User: The target is a MazG-like nucleotide pyrophosphohydrolase from Tectiviridae, and the binder is a 90-residue minibinder.

Target sequence: MRFWAVWDALREHQGDDPAPRLMKIGEEFGEVVQAFIGFKGWNKRKGFNKSAQDVADELCDVIITAHVALHDWVDDPDAYFANHLAKIQKRVKEKGS

Starting binder: HPLAGLPPSEVARRLLLARLIRDAQRANRALLIAFRRLVVAADRAPDDDDPPLQRAVDEFLERYSDVKRAKRAAARVGGPDMSWLASDDD

Predicted complex (target, then binder):
């Protein structure tokens, strides 16, 4: 229920256009890479300013924002995602044989 | 038509929002390009001080800033707070 409630609240304010919710996914992807840059110390001005947990948290935010956005496209996002994951698992097994 | 019967100020707002969304989409494409270049630069770098790697990091961070700016501009026109996740540490 968490994701539906978030989506419903966002839709009430952002409207029915899915674009703002899709744009949020892009932002969270940027946060993942920014966190990874900080984990590696590649930004010399900021150094090693991010942990593995920071990277993991941003990955979770990508998953959350994508799942919230999925509510614009399918009636039952949880079921749709579970079914899609099962297809991937089957494909991996078949390719492994 | 979704604009039919709306006052002129609301039509202008809706057209502005559509343009800002397209700008954000363009910024997202540029971000993906910068990311691919960062991956390549990281693979080729002999160490973390490598100038091509540092340039690719700077480019990615600038493109990411562009995406955030474009999203904030669209949100100011189109409505709700896009900070509902803790995406906070800019």
């Amino acid at each position: 229920m968490r994701f539906w409630a978030v989506w419903d609240a966002l839709r009430e304010h952002q409207g029915d256009d899915p674009a703002p919710r899709l744009m949020k996914i892009g932002e969270e992807f940027g946060e993942v890479v920014q966190a990874f840059i900080g984990f590696k110390g590649w930004n010399k001005r900021k150094g090693f300013n991010k942990s593995a947990q920071d990277v993991a948290d941003e990955l979770c935010d990508v998953i959350i924002t994508a799942h919230v956005a999925l509510h614009d496209w399918v009636d039952d996002p949880d079921a749709y995602f579970a079914n899609h994951l099962a297809k991937i698992q089957k494909r991996v097994k078949e390719k492994g044989s | 038509h979704p604009l039919a019967g709306l006052p002129p100020s609301e039509v202008a707002r809706r057209l502005l929002l559509a343009r800002l969304i397209r700008d954000a989409q363009r910024a997202n494409r540029a971000l993906l390009i910068a990311f691919r270049r960062l991956v390549v630069a990281a693979d080729r770098a002999p160490d973390d001080d490598d100038p091509p790697l540092q340039r690719a990091v700077d480019e990615f961070l600038e493109r990411y800033s562009d995406v955030k700016r474009a999203k904030r501009a669209a949100a100011r026109v189109g409505g709700p707070d896009m900070s509902w996740l803790a995406s906070d540490d800019d």

What is the site like?

Model: It is mostly helical. The target offers nonpolar side chains such as Met23, Phe29, Val33 and Ile37, charged ones such as Lys24, Glu27 and Glu31, and a loop bearing Trp42. All structures and outcomes here are computed, with each change judged from a predicted interface rather than measured.

User: What happens when binder Val57, in the second helix, changes to Phe?

Model: Val57 to Phe is predicted to be damaging. A small branched side chain becomes a bulky ring, but neither version has a reliable placement on the target, so contacts cannot explain the loss. The starting design remains the baseline, the best design so far.

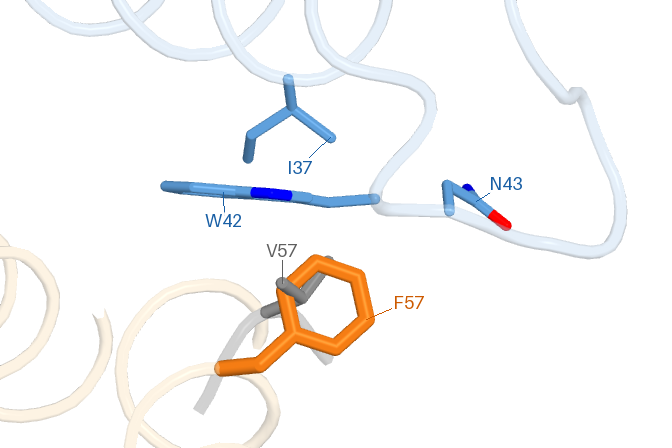
Binder Val57 to Phe, with the old side chain gray, the new one orange, and target Ile37, Trp42 and Asn43 blue. The close-ups each come from a single predicted structure, whose polar contacts are dashed; only those that persist from model to model count as bonds in the text.

User: What about Leu61 to Met, one turn along?

Model: This too is predicted to be damaging, and Leu stays. Met is similarly nonpolar but more flexible; with the pose uncertain, it is unclear whether that matters.

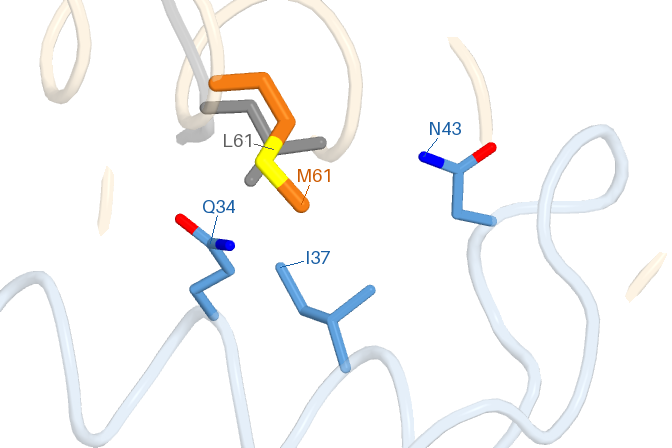
Binder Leu61 to Met, beside target Gln34, Ile37 and Asn43.

User: And Asp48 to Trp, in the loop between the binder's helices?

Model: The change is predicted to be damaging and is dropped. It trades a small acid for a large aromatic group without settling how the binder docks.

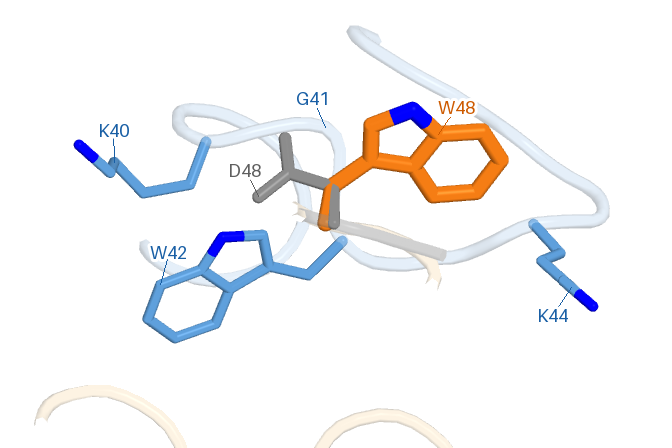
Binder Asp48 to Trp, with target Lys40, Gly41, Trp42 and Lys44.

User: How does Asn28 to Leu fare, in the first helix?

Model: It is predicted to be tolerated, leaving the design about level. A nonpolar group replaces an amide of similar size, the placement remains doubtful, and the baseline keeps Asn.

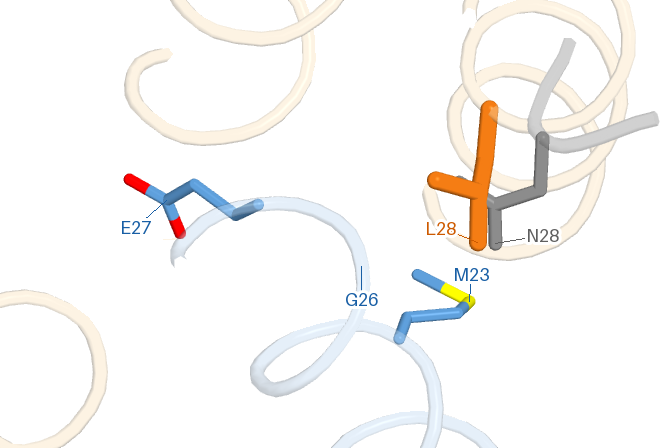
Binder Asn28 to Leu, near target Met23, Gly26 and Glu27.

User: Suppose Asn28 to Tyr and Phe60 to Ile, in the helices, come with Trp84 to Phe and Ser87 to Tyr, in the binder's tail.

Model: Together they are predicted to be damaging, so none is kept. Aromatic rings are added, removed and shrunk at once, and without a trustworthy pose no single change can be blamed.

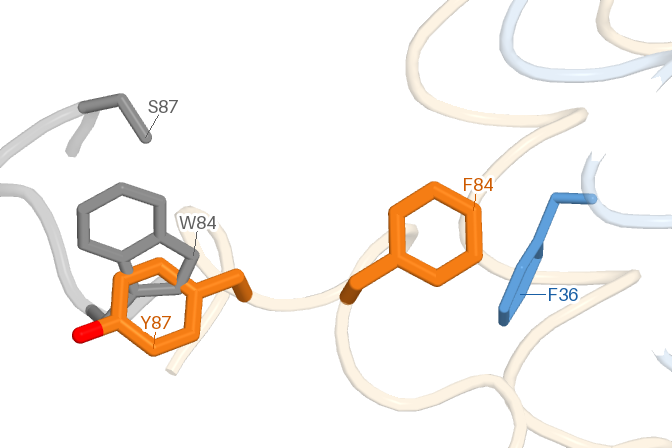
Binder Trp84 to Phe and Ser87 to Tyr, with target Phe36 and the old binder laid onto the new pose.

User: What of Leu31 to Asn and Leu53 to Tyr in the helices, plus Asp81 to Ser and Asp90 to Asn in the tail?

Model: This set is predicted to be damaging and is discarded. The tail loses negative charge, and Asn generally suits helices less than Leu does, but there are no dependable contacts to identify a cause.

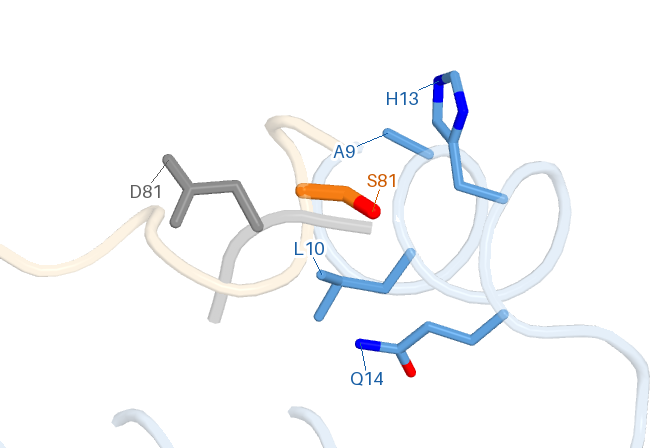
Binder Asp81 to Ser, with target Ala9, Leu10, His13 and Gln14.

User: And Phe60 to Tyr and Tyr64 to Trp in the second helix, with Gly79 to Pro and Leu85 to Asn in the tail?

Model: The combination is predicted to be tolerated, with no real gain. Larger aromatics and a stiffer, more polar tail leave the docking unresolved, and the baseline stands.

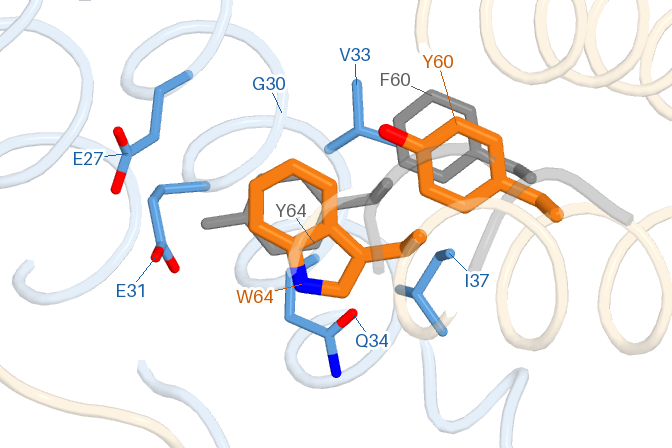
Binder Tyr64 to Trp and Phe60 to Tyr, with target Glu27, Gly30, Glu31, Val33, Gln34 and Ile37.

User: What does Lys71 to Glu do, in the second helix?

Model: Reversing this charge is predicted to be damaging, so Lys is retained. Neither version is placed firmly enough to tie the result to a particular target charge.

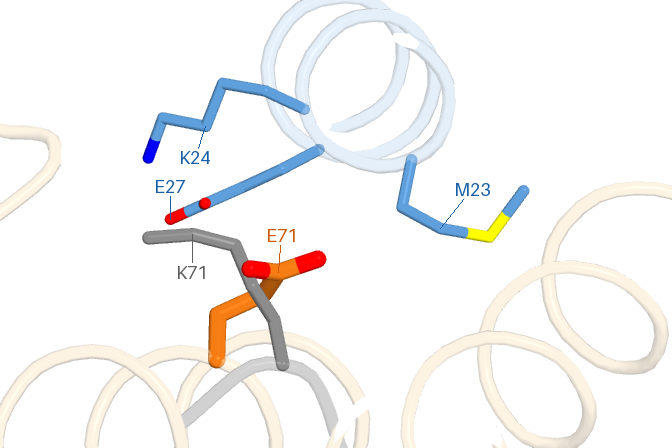
Binder Lys71 to Glu, beside target Met23, Lys24 and Glu27.

User: And Gln54 to Glu, earlier in that helix?

Model: That is predicted to be tolerated, making little difference, and is not carried forward. The side chain keeps its shape and gains a charge, while the pose stays uncertain.

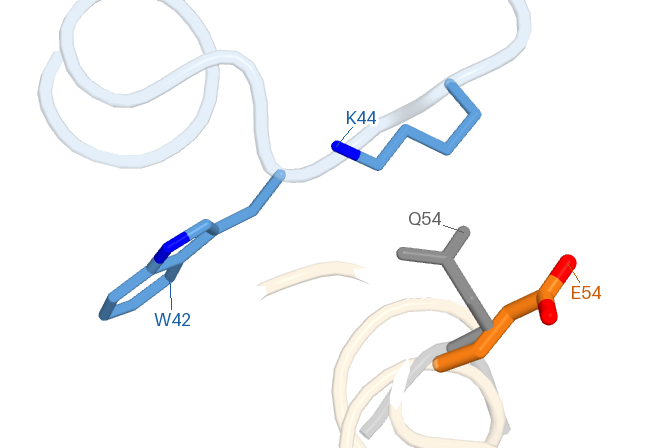
Binder Gln54 to Glu, near target Trp42 and Lys44.

User: How about Ser87 to Asp, in the tail?

Model: Asp is likewise predicted to be tolerated. Another acid in an already acidic tail brings no definite docking, and the baseline is still the starting design.

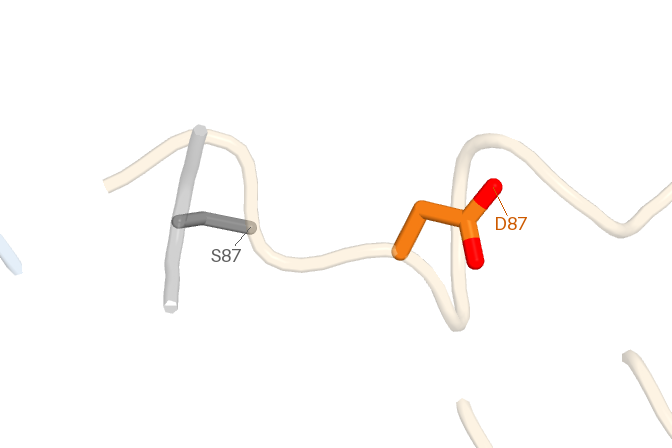
Binder Ser87 to Asp, with the old binder laid onto the new pose and no target residue close enough to draw.

User: What if Phe35 to Lys and Leu53 to Gly, in the helices, join Pro80 to Phe and Ser83 to Lys, in the tail?

Model: The group is predicted to be damaging and is set aside. Both helices lose a hydrophobic side chain, and Gly may loosen the second, though no credible pose supports that explanation.

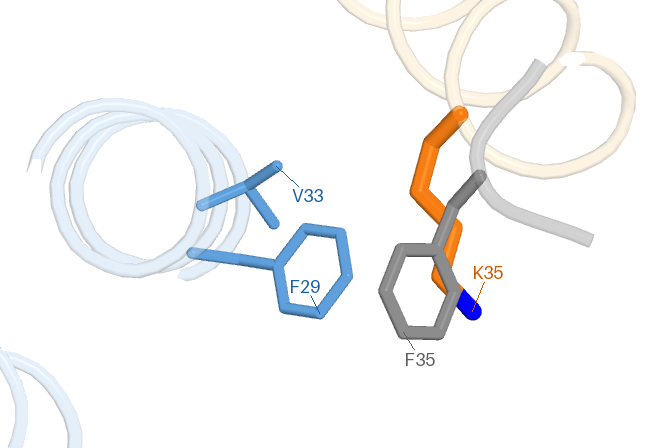
Binder Phe35 to Lys, with target Phe29 and Val33.

User: What about Asn28 to Gln and Phe35 to Tyr in the first helix, Asp48 to Asn in the connecting loop, and Tyr64 to His in the second helix?

Model: This combination is predicted to be advantageous, and it becomes the baseline. Where the placement was uncertain, contacts can now be described. Binder Gln28 rests on target Gly26, and binder Tyr35 lies against target Phe29 and Val33, a nonpolar patch suited to a ring.

Binder Asn48 hydrogen-bonds to the backbone of target Lys40 and Gly41 and touches target Trp42. Binder His64 sits over target Gly30 and Glu31, hydrogen-bonding to the target's Glu31 and Gln34. The changes arrive together, so none earns the credit alone.

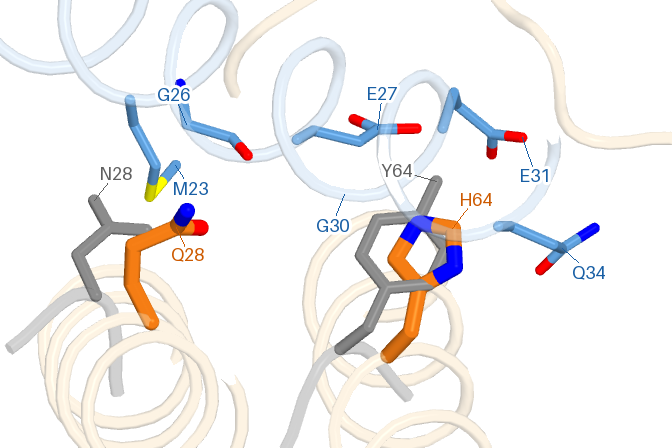
Binder Tyr64 to His and Asn28 to Gln, with target Met23, Gly26, Glu27, Gly30, Glu31 and Gln34.

User: From there, what follows from Gln28 to Asn and Tyr35 to Phe, with Ala74 to Ile in the second helix and Trp84 to Gly in the tail?

Model: They are predicted to be tolerated, about matching the baseline, and are not adopted. Binder Asn28 only grazes target Met23, Gly26 and Glu27, while binder Phe35 covers the same patch as Tyr. Binder Ile74 reaches target Pro20, where Ala had no steady contact.

Removing binder Trp84 gives up packing against target Val6, Leu10, Ile64 and Val68, and binder Leu85 leaves target Thr65. Meanwhile, binder Phe60 and His64 gain packing against target Gly30 and Gln34, respectively. Gains may offset losses, so this trial does not show that any one residue is dispensable.

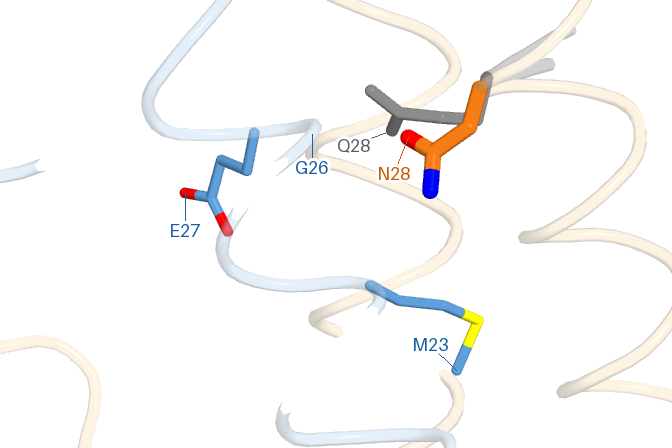
Binder Gln28 to Asn, near target Met23, Gly26 and Glu27.

User: What does Lys71 to Asn do, in the second helix?

Model: It is predicted to be strongly advantageous and enters the baseline. Binder Lys71 formed a salt bridge with target Glu27 but also lay against the positively charged target Lys24. Asn hydrogen-bonds to target Glu27 and to the backbone of target Met23. Elsewhere, binder Met82 meets target Lys24, and binder His64 settles against target Glu27 while losing its hydrogen bond to target Gln34.

A neutral amide plausibly fits between opposite charges because it is repelled by neither. The earlier Glu could have been repelled by target Glu27, although that trial had a different baseline and no reliable pose.

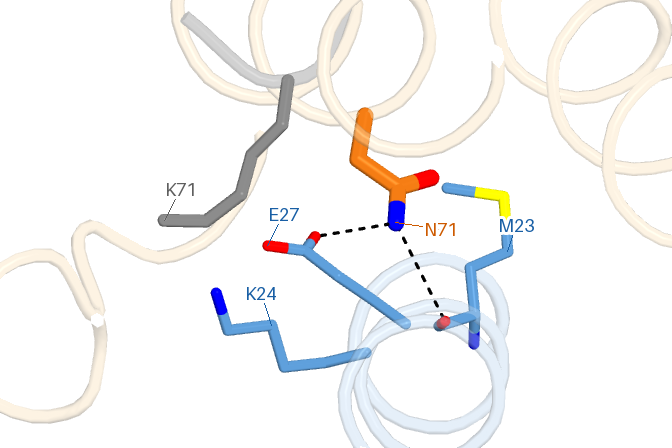
Binder Lys71 to Asn, beside target Met23, Lys24 and Glu27.

User: And His64 to Ser, in the same helix?

Model: Ser is predicted to be damaging, so His stays. The ring covers target Glu27, Gly30 and Glu31 and hydrogen-bonds to the last, whereas Ser only hydrogen-bonds to target Gln34. Binder Phe60 gains contact with target Gly30, and binder Pro80 shifts from target Pro20 to His13. Ser is probably too small to cover the surface left open by the target's glycine.

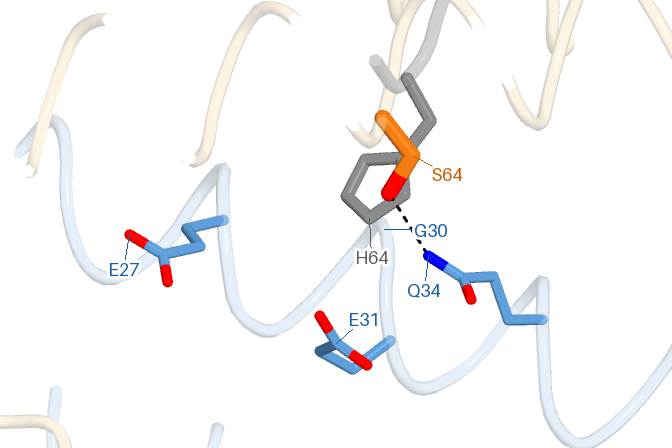
Binder His64 to Ser, with target Glu27, Gly30, Glu31 and Gln34.

User: How does Met82 to Tyr fare, in the tail?

Model: This change is predicted to be advantageous and is kept. Met touched target Lys24 and Thr65, while Tyr touches only that lysine. Further away, binder Arg14 gains a salt bridge with target Asp16, and binder Asn48 nestles against target Gly41. A ring may suit lysine's long side chain, but the local contacts do not clearly explain the gain.

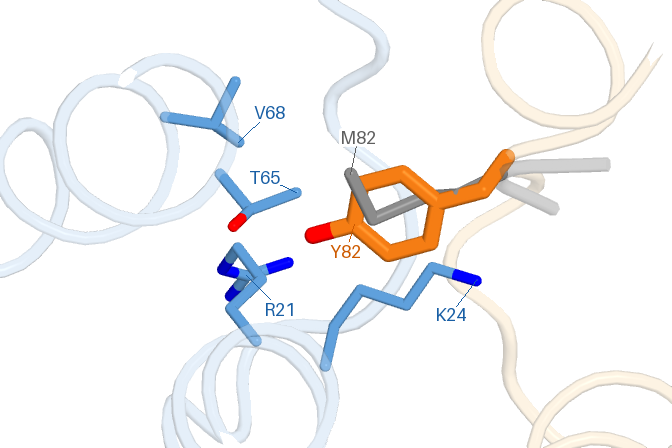
Binder Met82 to Tyr, with target Arg21, Lys24, Thr65 and Val68.

User: Which design is best overall?

Model: The best carries Asn28 to Gln, Phe35 to Tyr, Asp48 to Asn, Tyr64 to His, Lys71 to Asn and Met82 to Tyr. It is predicted to be far better than the start, with a confidently modelled interface.

Final binder: HPLAGLPPSEVARRLLLARLIRDAQRAQRALLIAYRRLVVAADRAPDNDDPPLQRAVDEFLERHSDVKRANRAAARVGGPDYSWLASDDD

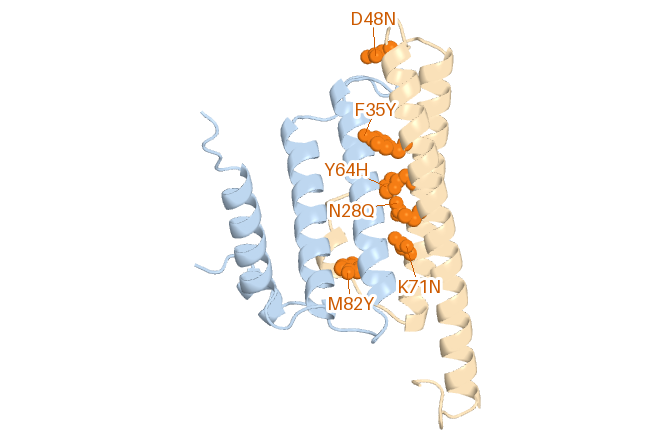
The whole final complex, with the target pale blue, the binder pale orange, and side chains that differ from the start as orange spheres.

User: What does this target want from a binder?

Model: The predictions favor a neutral amide at binder position 71, near target Lys24 and Glu27, a hydrogen-bonding His at 64 over target Gly30 and Glu31, and Tyr at 82 against target Lys24. Single changes support each of these.

With less direct evidence, they favor Gln at binder position 28, an aromatic at 35 against target Phe29 and Val33, and Asn at 48 to meet the target's loop backbone. In the final model, nonpolar binder Leu38, Leu53 and Val57 gather around target Trp42, binder Ile21 covers target Met23, and binder Trp84 meets target Trp7, Ile64 and Val68. Binder Arg14, Asp58 and Lys68 form salt bridges with target Asp16, Arg45 and Glu31, respectively.

The predictions argue against Lys or Glu at binder position 71 and against shrinking 64 to Ser. They also disfavor Phe at 57, Met at 61 and Trp at 48, though those warnings, like the one about Glu, come from designs whose docking is uncertain.